# A nanobody against a Syntrophoarchaeum DGC domain protein

Our starting design is a nanobody that sits against a helix of its target, a DGC domain protein from Syntrophoarchaeum. Every structure and binding outcome here comes from a model, not from an experiment.

Target sequence: MRALSETVIRYRVADIPMTTDKLVIEGVRGGRRKPICLFPCSGFNIPGEAARRASAIISEEIFPDISETLGIVELTRAFIDGNTPSFRKKLGKQKVITVDGCSYQCAREFITRFLRIEPEREIVIGLGGNREEEASKLTRTRKEDIDRAVLLIKECIEEIYPKSG

Starting nanobody: EVQLQASGGGLVQAGGSLRLSCAASRSISSILRMGWYRQAPGKQRELVASIFSDGYRRYPDSVKGRFAISRDNAENTVYLQMNSLKPEDTAVYYCNTYLNVTDEFWGQGTQVTVSS

Here is the predicted structure of the unmutated complex.
Amino acid sequence: MRALSETVIRYRVADIPMTTDKLVIEGVRGGRRKPICLFPCSGFNIPGEAARRASAIISEEIFPDISETLGIVELTRAFIDGNTPSFRKKLGKQKVITVDGCSYQCAREFITRFLRIEPEREIVIGLGGNREEEASKLTRTRKEDIDRAVLLIKECIEEIYPKSG
Amino acid sequence: EVQLQASGGGLVQAGGSLRLSCAASRSISSILRMGWYRQAPGKQRELVASIFSDGYRRYPDSVKGRFAISRDNAENTVYLQMNSLKPEDTAVYYCNTYLNVTDEFWGQGTQVTVSS
Repeated sequence: MRALSETVIRYRVADIPMTTDKLVIEGVRGGRRKPICLFPCSGFNIPGEAARRASAIISEEIFPDISETLGIVELTRAFIDGNTPSFRKKLGKQKVITVDGCSYQCAREFITRFLRIEPEREIVIGLGGNREEEASKLTRTRKEDIDRAVLLIKECIEEIYPKSG
Repeated sequence: EVQLQASGGGLVQAGGSLRLSCAASRSISSILRMGWYRQAPGKQRELVASIFSDGYRRYPDSVKGRFAISRDNAENTVYLQMNSLKPEDTAVYYCNTYLNVTDEFWGQGTQVTVSS
């Protein structure tokens, strides 16, 4: 078995670089900004996981040309690097969709109160189907929970950019 | 494959109500999401209501509080109750389903005309 430290470091670093290499904190790469930014919550519960996973699926697979996902981790990185004004300026030029797992809407609160940006749309995933008792049990997340969140976000984007057919 | 039959359209005076029906060829409890869209002449098709297999419902602001989507699993039918209708609601209304995240099906439209 490989040394744990080498595996952990490679796993941490390697799993970030593909997405991180594409991350544009400043919005000044000379390329087009994506018109839509999905901003999911980071809650450790079923609807929070669904929000994060669905946002990634939307921005990487379904609408990669018009959307990107940035969350609290990217905001935190910007803050650490002294780049919060640039991050805010970038998001201020996009249609921000907040994707929250629950009614506390922490993602919306960060966008509105910390960054002082009005989101174009606010989505609360919730759990649905009388599963409130298991909402905190992250290990019980089903594919259907993620699929539901994907369609909620897709539907929202299609309201902003109606399908041509 | 899901076949959809929309019905219930018609002419109504402003302030009136209509109820649209969408019957599916497959059990609606197995369909991930059903929705209603509308398209007025010269305008793009827009969502007016959706309901997921788990009962979650969604409405755009333009119809929230006036329109209500519901389902009857025994009749394999989804309904759109439209209240407080306005001339701006005049459109062809279409029902739509997602069997899963990629398989989308549409029914034929039903005309709703709201006169002033």

Numbering runs sequentially along each chain, without an antibody scheme. The helix presents a greasy patch, target L151 and L152, flanked by the charged D147, R148, K154, E155 and E159. The binder meets it with all three CDR loops and some framework. We begin with this design as the current lead.

## S50R

Q: Were the binder to carry S50R, in CDR2, how would it fare against the current lead?

A: Far worse, by prediction. Serine hydrogen-bonds to target E155, whereas the arginine variant finds no dependable pose. Arginine complements glutamate in charge, but is probably too large here.

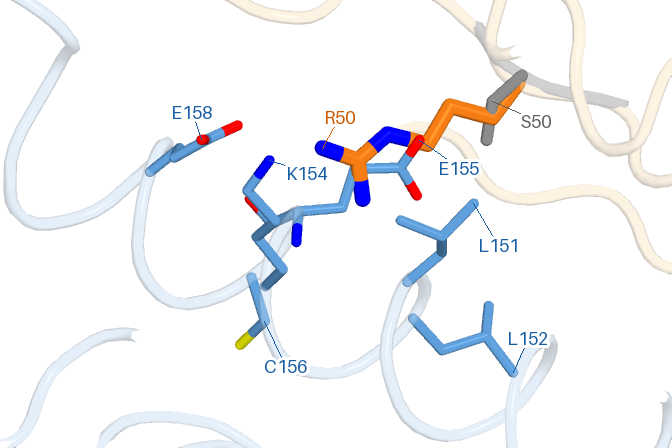
S50R laid onto the earlier pose, with the old side chain gray, the new one orange and target residues, including L151 and E155, blue. Throughout, dashed lines are the polar contacts of just the one model drawn; the text counts only contacts that most of the models share.

## N100E

Q: Does N100E, in CDR3, make the binder stick better?

A: No, predicted binding worsens. Asparagine only grazes target L151, yet with glutamate the binder's placement becomes uncertain. So faint a contact does not explain the loss.

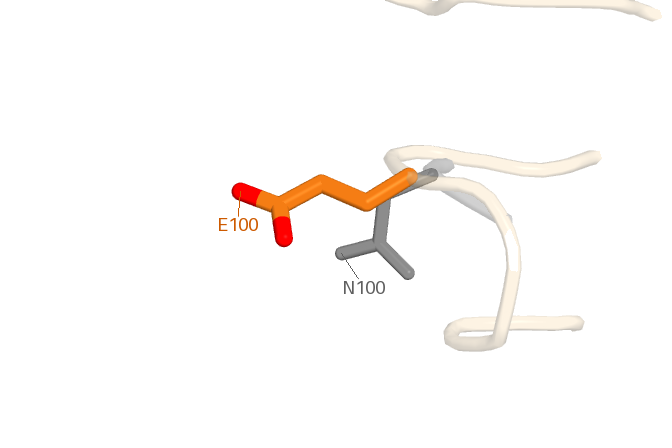
N100E, with no target residue close enough to draw.

## Y56G

Q: Does Y56G, in CDR2, leave the target bound more firmly?

A: Less firmly, the model says. Tyrosine lies against target R148 and L152 and hydrogen-bonds to the backbone of V124. Glycine has no side chain for either job, which may be why no clear pose emerges.

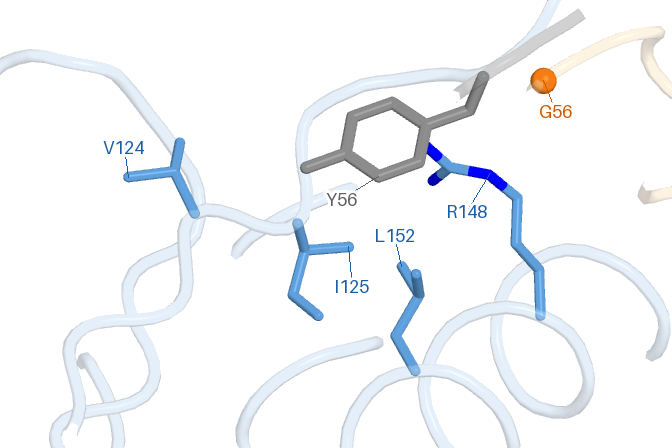
Y56G with target V124, R148 and L152.

## D54E

Q: How would a binder with D54E, in CDR2, compare?

A: Likely worse. Aspartate forms a salt bridge with target R148, rests on G128 and makes a backbone hydrogen bond with G129. Glutamate keeps the charge but gives no reliable pose, suggesting that its extra length fits poorly beside this target loop.

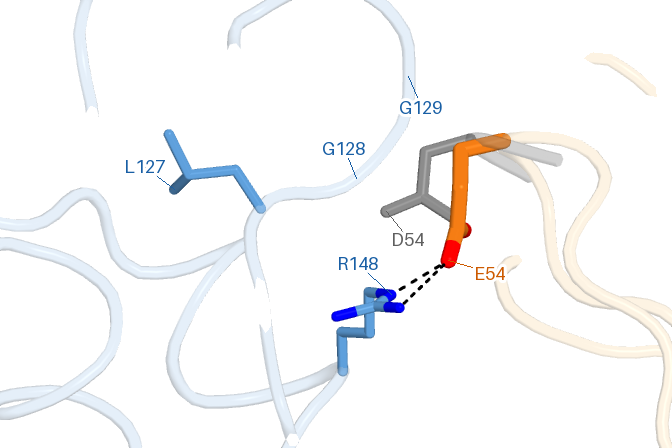
D54E with target G128, G129 and R148.

## F52L

Q: Does F52L, in CDR2, improve binding?

A: No, computed binding is far worse. Phenylalanine covers target R148, L151 and L152, and with leucine the model cannot place the binder confidently. Being hydrophobic is apparently not enough without the broad, flat ring.

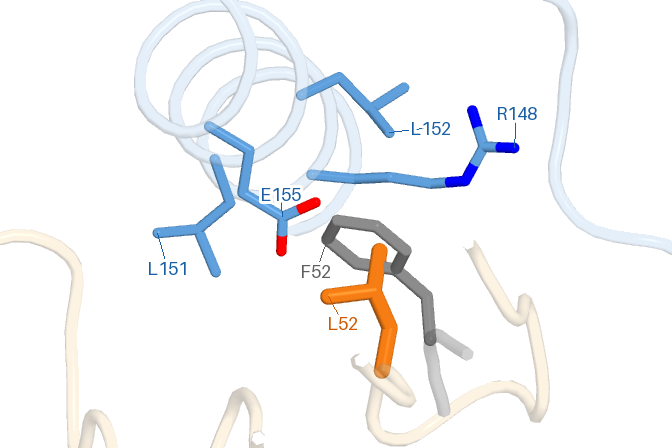
F52L with target R148, L151, L152 and E155.

## Y98I

Q: Is the target held more firmly with Y98I, in CDR3?

A: Less firmly, by prediction. Tyrosine touches target L151 and hydrogen-bonds to K154. Isoleucine leaves the pose unresolved, and a branched, wholly nonpolar side chain may suit this edge of the patch badly.

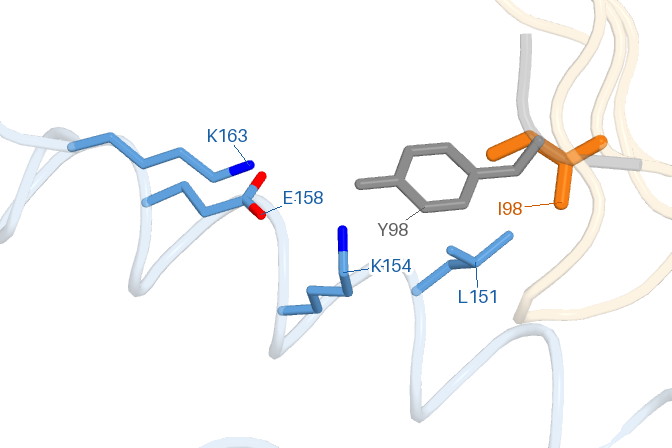
Y98I with target L151 and K154.

## N100Y

Q: How would N100Y fare against the current lead?

A: Likely far worse. A large ring replaces an asparagine that scarcely reaches target L151, and no trustworthy pose results. Again, the contacts offer no explanation.

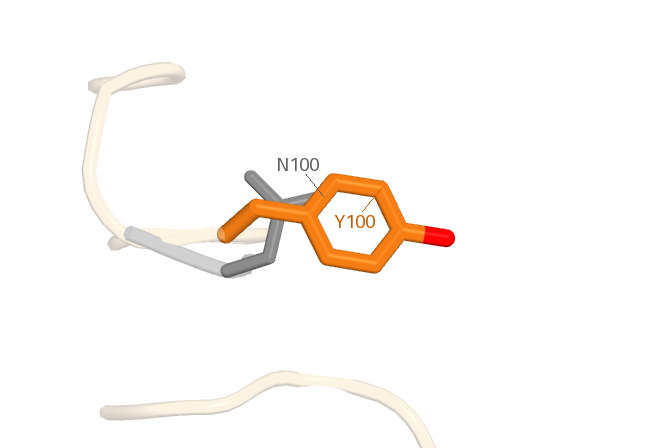
N100Y, with no target residue near enough to show.

## N100I

Q: Does N100I help the binder stick?

A: No, predicted binding is far worse, and the placement is unsettled. Acidic, aromatic and aliphatic replacements have all lost ground. Since asparagine hardly meets target L151, its role may be to shape CDR3.

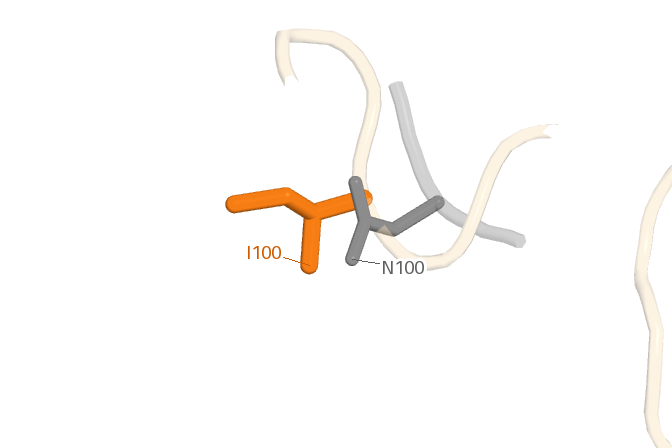
N100I, with no target residue within drawing range.

## R33D

Q: Does R33D, in CDR1, give a firmer hold?

A: No, a far weaker one is expected. Arginine makes a salt bridge with target E155, and the aspartate variant has no convincing pose. Reversing the charge presumably turns attraction into repulsion.

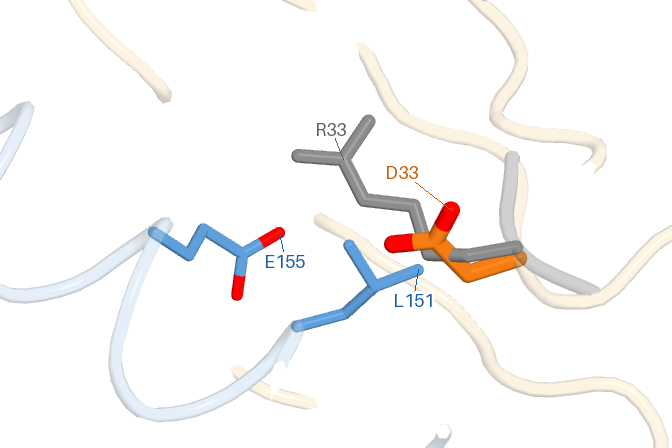
R33D laid onto the earlier pose, with target L151 and E155.

## Y98E

Q: Were the binder to carry Y98E, where would it stand?

A: Likely behind the current lead. Glutamate might in principle pair with target K154, tyrosine's hydrogen-bond partner, but no clear pose appears. A charge may be unwelcome so near target L151.

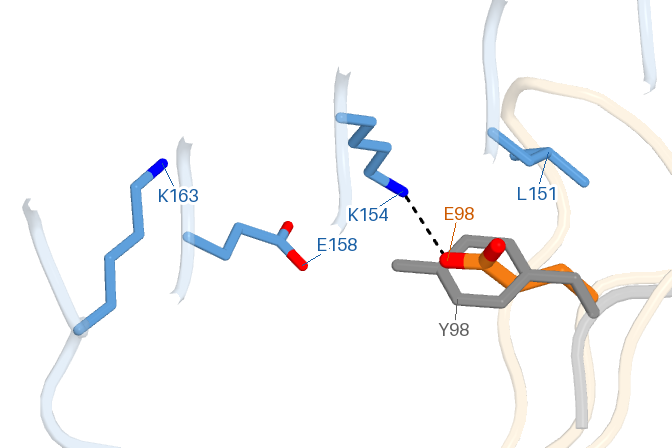
Y98E with target L151, K154 and E158.

## L32F

Q: Does L32F, in CDR1, strengthen binding?

A: No, modelled binding is far worse. Leucine nestles against target D147 and L151, while phenylalanine leaves the binder without a definite position. The ring is plausibly too bulky.

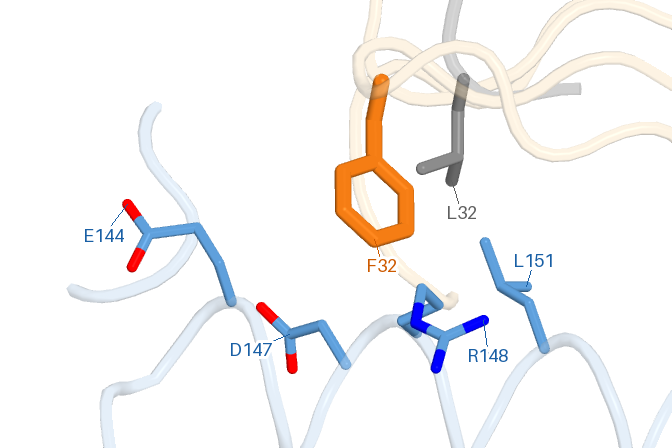
L32F with target E144, D147, R148 and L151.

## F52K

Q: Is the target bound more firmly with F52K?

A: Far less firmly, we predict, and no secure pose is found. Lysine removes the ring from target L151 and L152 and would bring a positive charge near R148. As with leucine, losing the aromatic surface seems costly.

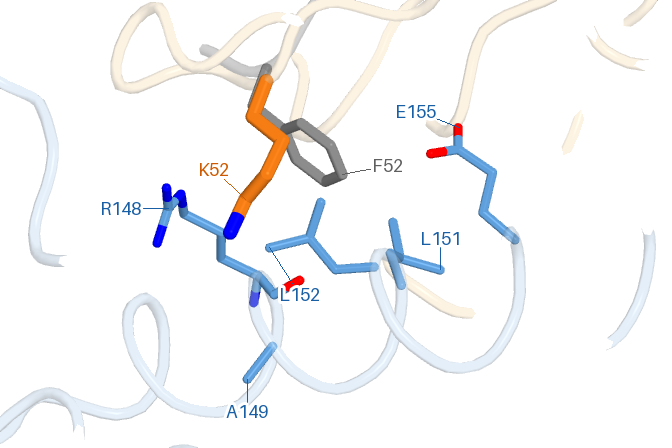
F52K laid onto the earlier pose, with target R148, L151 and L152.

## D54V

Q: How would D54V compare with the current lead?

A: Likely far worse, with the placement in doubt. Valine offers no polar group to target R148, and its branching may disturb the backbone where aspartate meets target G128 and G129.

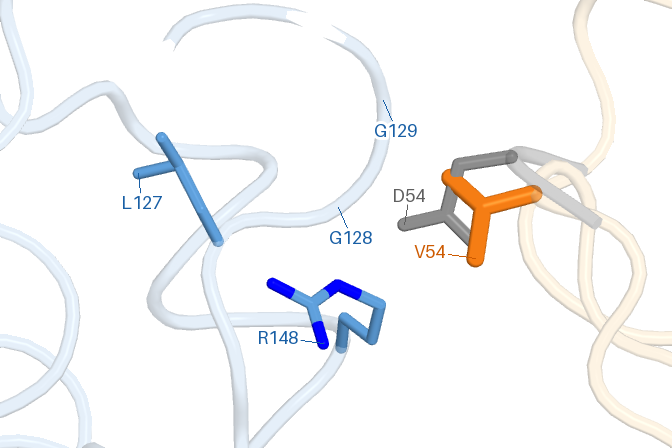
D54V with target G128, G129 and R148.

## V101Y

Q: Does V101Y, in CDR3, make the binder stick better?

A: Yes, predicted binding improves, and this variant becomes the current lead. Valine touches only target D147 and V150. Tyrosine keeps both, reaches I57, I62 and L151, and hydrogen-bonds to E61. Binder R33 also settles against target L151. The larger side chain appears to fill a hydrophobic site with a polar rim.

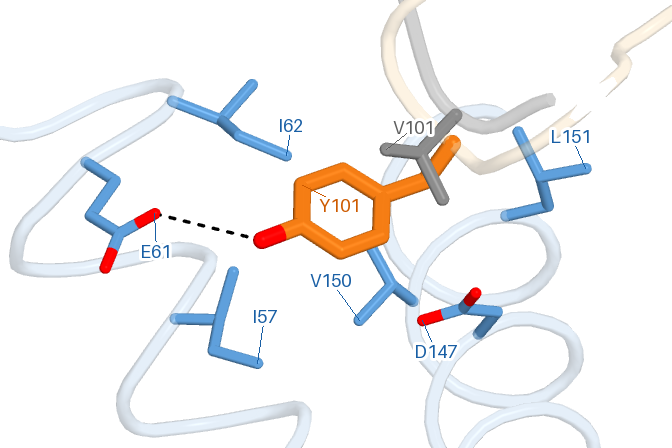
V101Y with target I57, E61, I62, D147, V150 and L151.

## D54N

Q: Does adding D54N leave the target bound more firmly?

A: Yes, by prediction, so we carry it forward with V101Y. In the current lead, aspartate pairs with target R148 but also sits near the like-charged E144. Asparagine gives up the salt bridge and the contacts with target G128 and G129, lies against R148 and hydrogen-bonds to T7. Binder L47 and S50 regain contact with target E155, while binder Y56 leaves target R148.

Unlike glutamate or valine, asparagine preserves aspartate's shape and polar tip. Shedding the repulsion may outweigh the lost bridge.

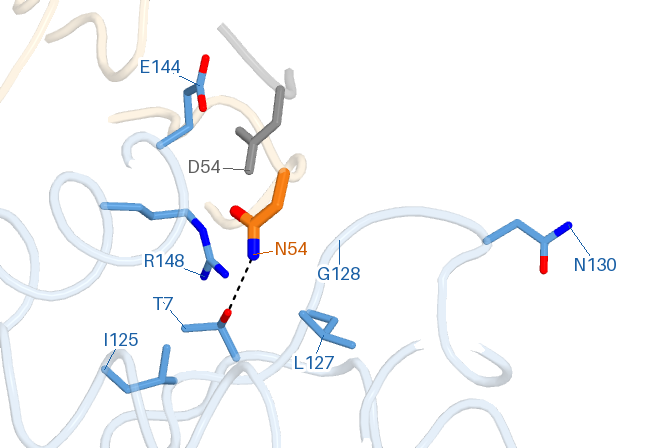
D54N with target T7, G128, E144 and R148.

## Y98N

Q: Were the current lead to carry Y98N, how would it fare?

A: Likely better, and we keep this change too. Asparagine still touches target L151 but loses tyrosine's hydrogen bond to K154, so the contacts do not explain the gain. A small, neutral, polar residue may suit this edge, although isoleucine and glutamate were tried before positions 54 and 101 changed.

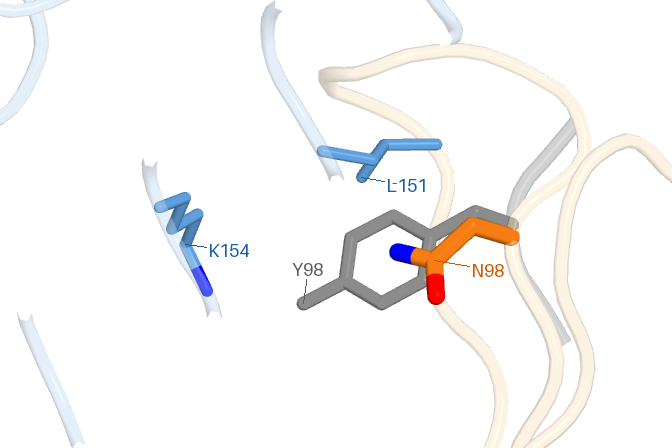
Y98N with target L151 and K154.

## S50G

Q: Does S50G improve binding?

A: No, computed binding is far worse. Serine's hydrogen bond to target E155 disappears, glycine makes no lasting contact, and binder F52 also loses touch with target E155. New contacts, from binder L32 to target R148 and binder N54 to the backbone of target L127, evidently do not compensate. Taken with S50R, this suggests a need for a small hydrogen-bond donor.

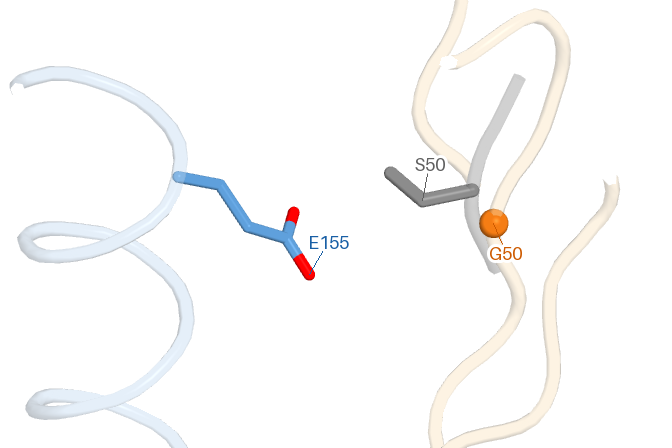
S50G with target E155.

## Y101F

Q: Does Y101F hold the target more firmly than the current lead does?

A: Less firmly, the model predicts, so tyrosine stays. Phenylalanine keeps all the packing against target I57, I62, D147, V150 and L151 but cannot hydrogen-bond to E61. Binder R58 also ends up near the like-charged target R121. The side chains differ only by a hydroxyl, so its bond probably matters.

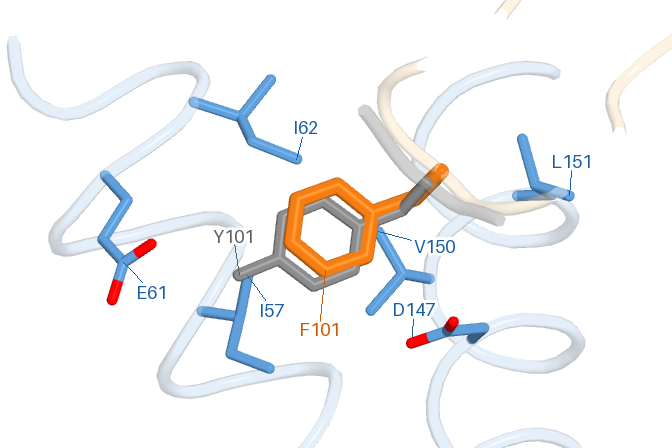
Y101F with target I57, E61, I62, D147, V150 and L151.

## What this target wants from a binder

The best design carries D54N, Y98N and V101Y. It is predicted to bind far better than the start, with moderate confidence in the interface. The bond from binder N54 to target T7 is absent from this model, so we should not lean on it.

Final nanobody: EVQLQASGGGLVQAGGSLRLSCAASRSISSILRMGWYRQAPGKQRELVASIFSNGYRRYPDSVKGRFAISRDNAENTVYLQMNSLKPEDTAVYYCNTNLNYTDEFWGQGTQVTVSS

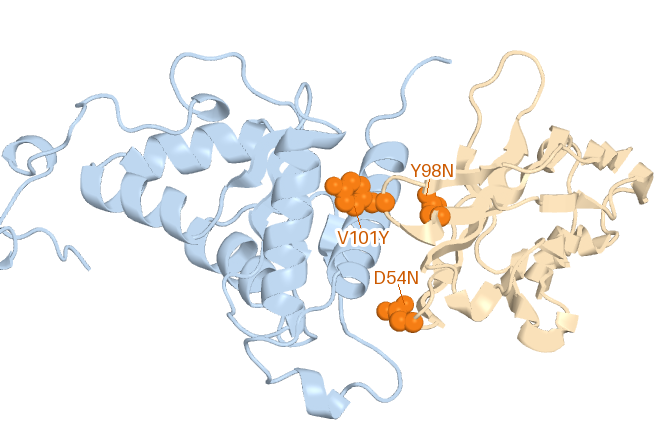
The whole final complex, with the target pale blue, the binder pale orange and the changed side chains as orange spheres.

The predictions favor covering target L151 and L152 with well-fitted side chains: leucine at binder position 32, phenylalanine at 52 and tyrosine at 56. They favor tyrosine at 101, with its ring among target I57, I62 and V150 and its hydroxyl on E61.

Around target E155, they favor the binder's positive R33 and small, polar S50. Binder R58 bridges to target E155 and E159, though no variant tests it. Asparagine is the preferred residue at binder positions 54, 98 and 100, with the reason clearest at 54.

They disfavor extra bulk at binder positions 32 and 50, glycine at 50 or 56, an acid at 33, and losing the ring at 52. At 54, 98 and 100, they argue against both glutamate and branched hydrophobic side chains.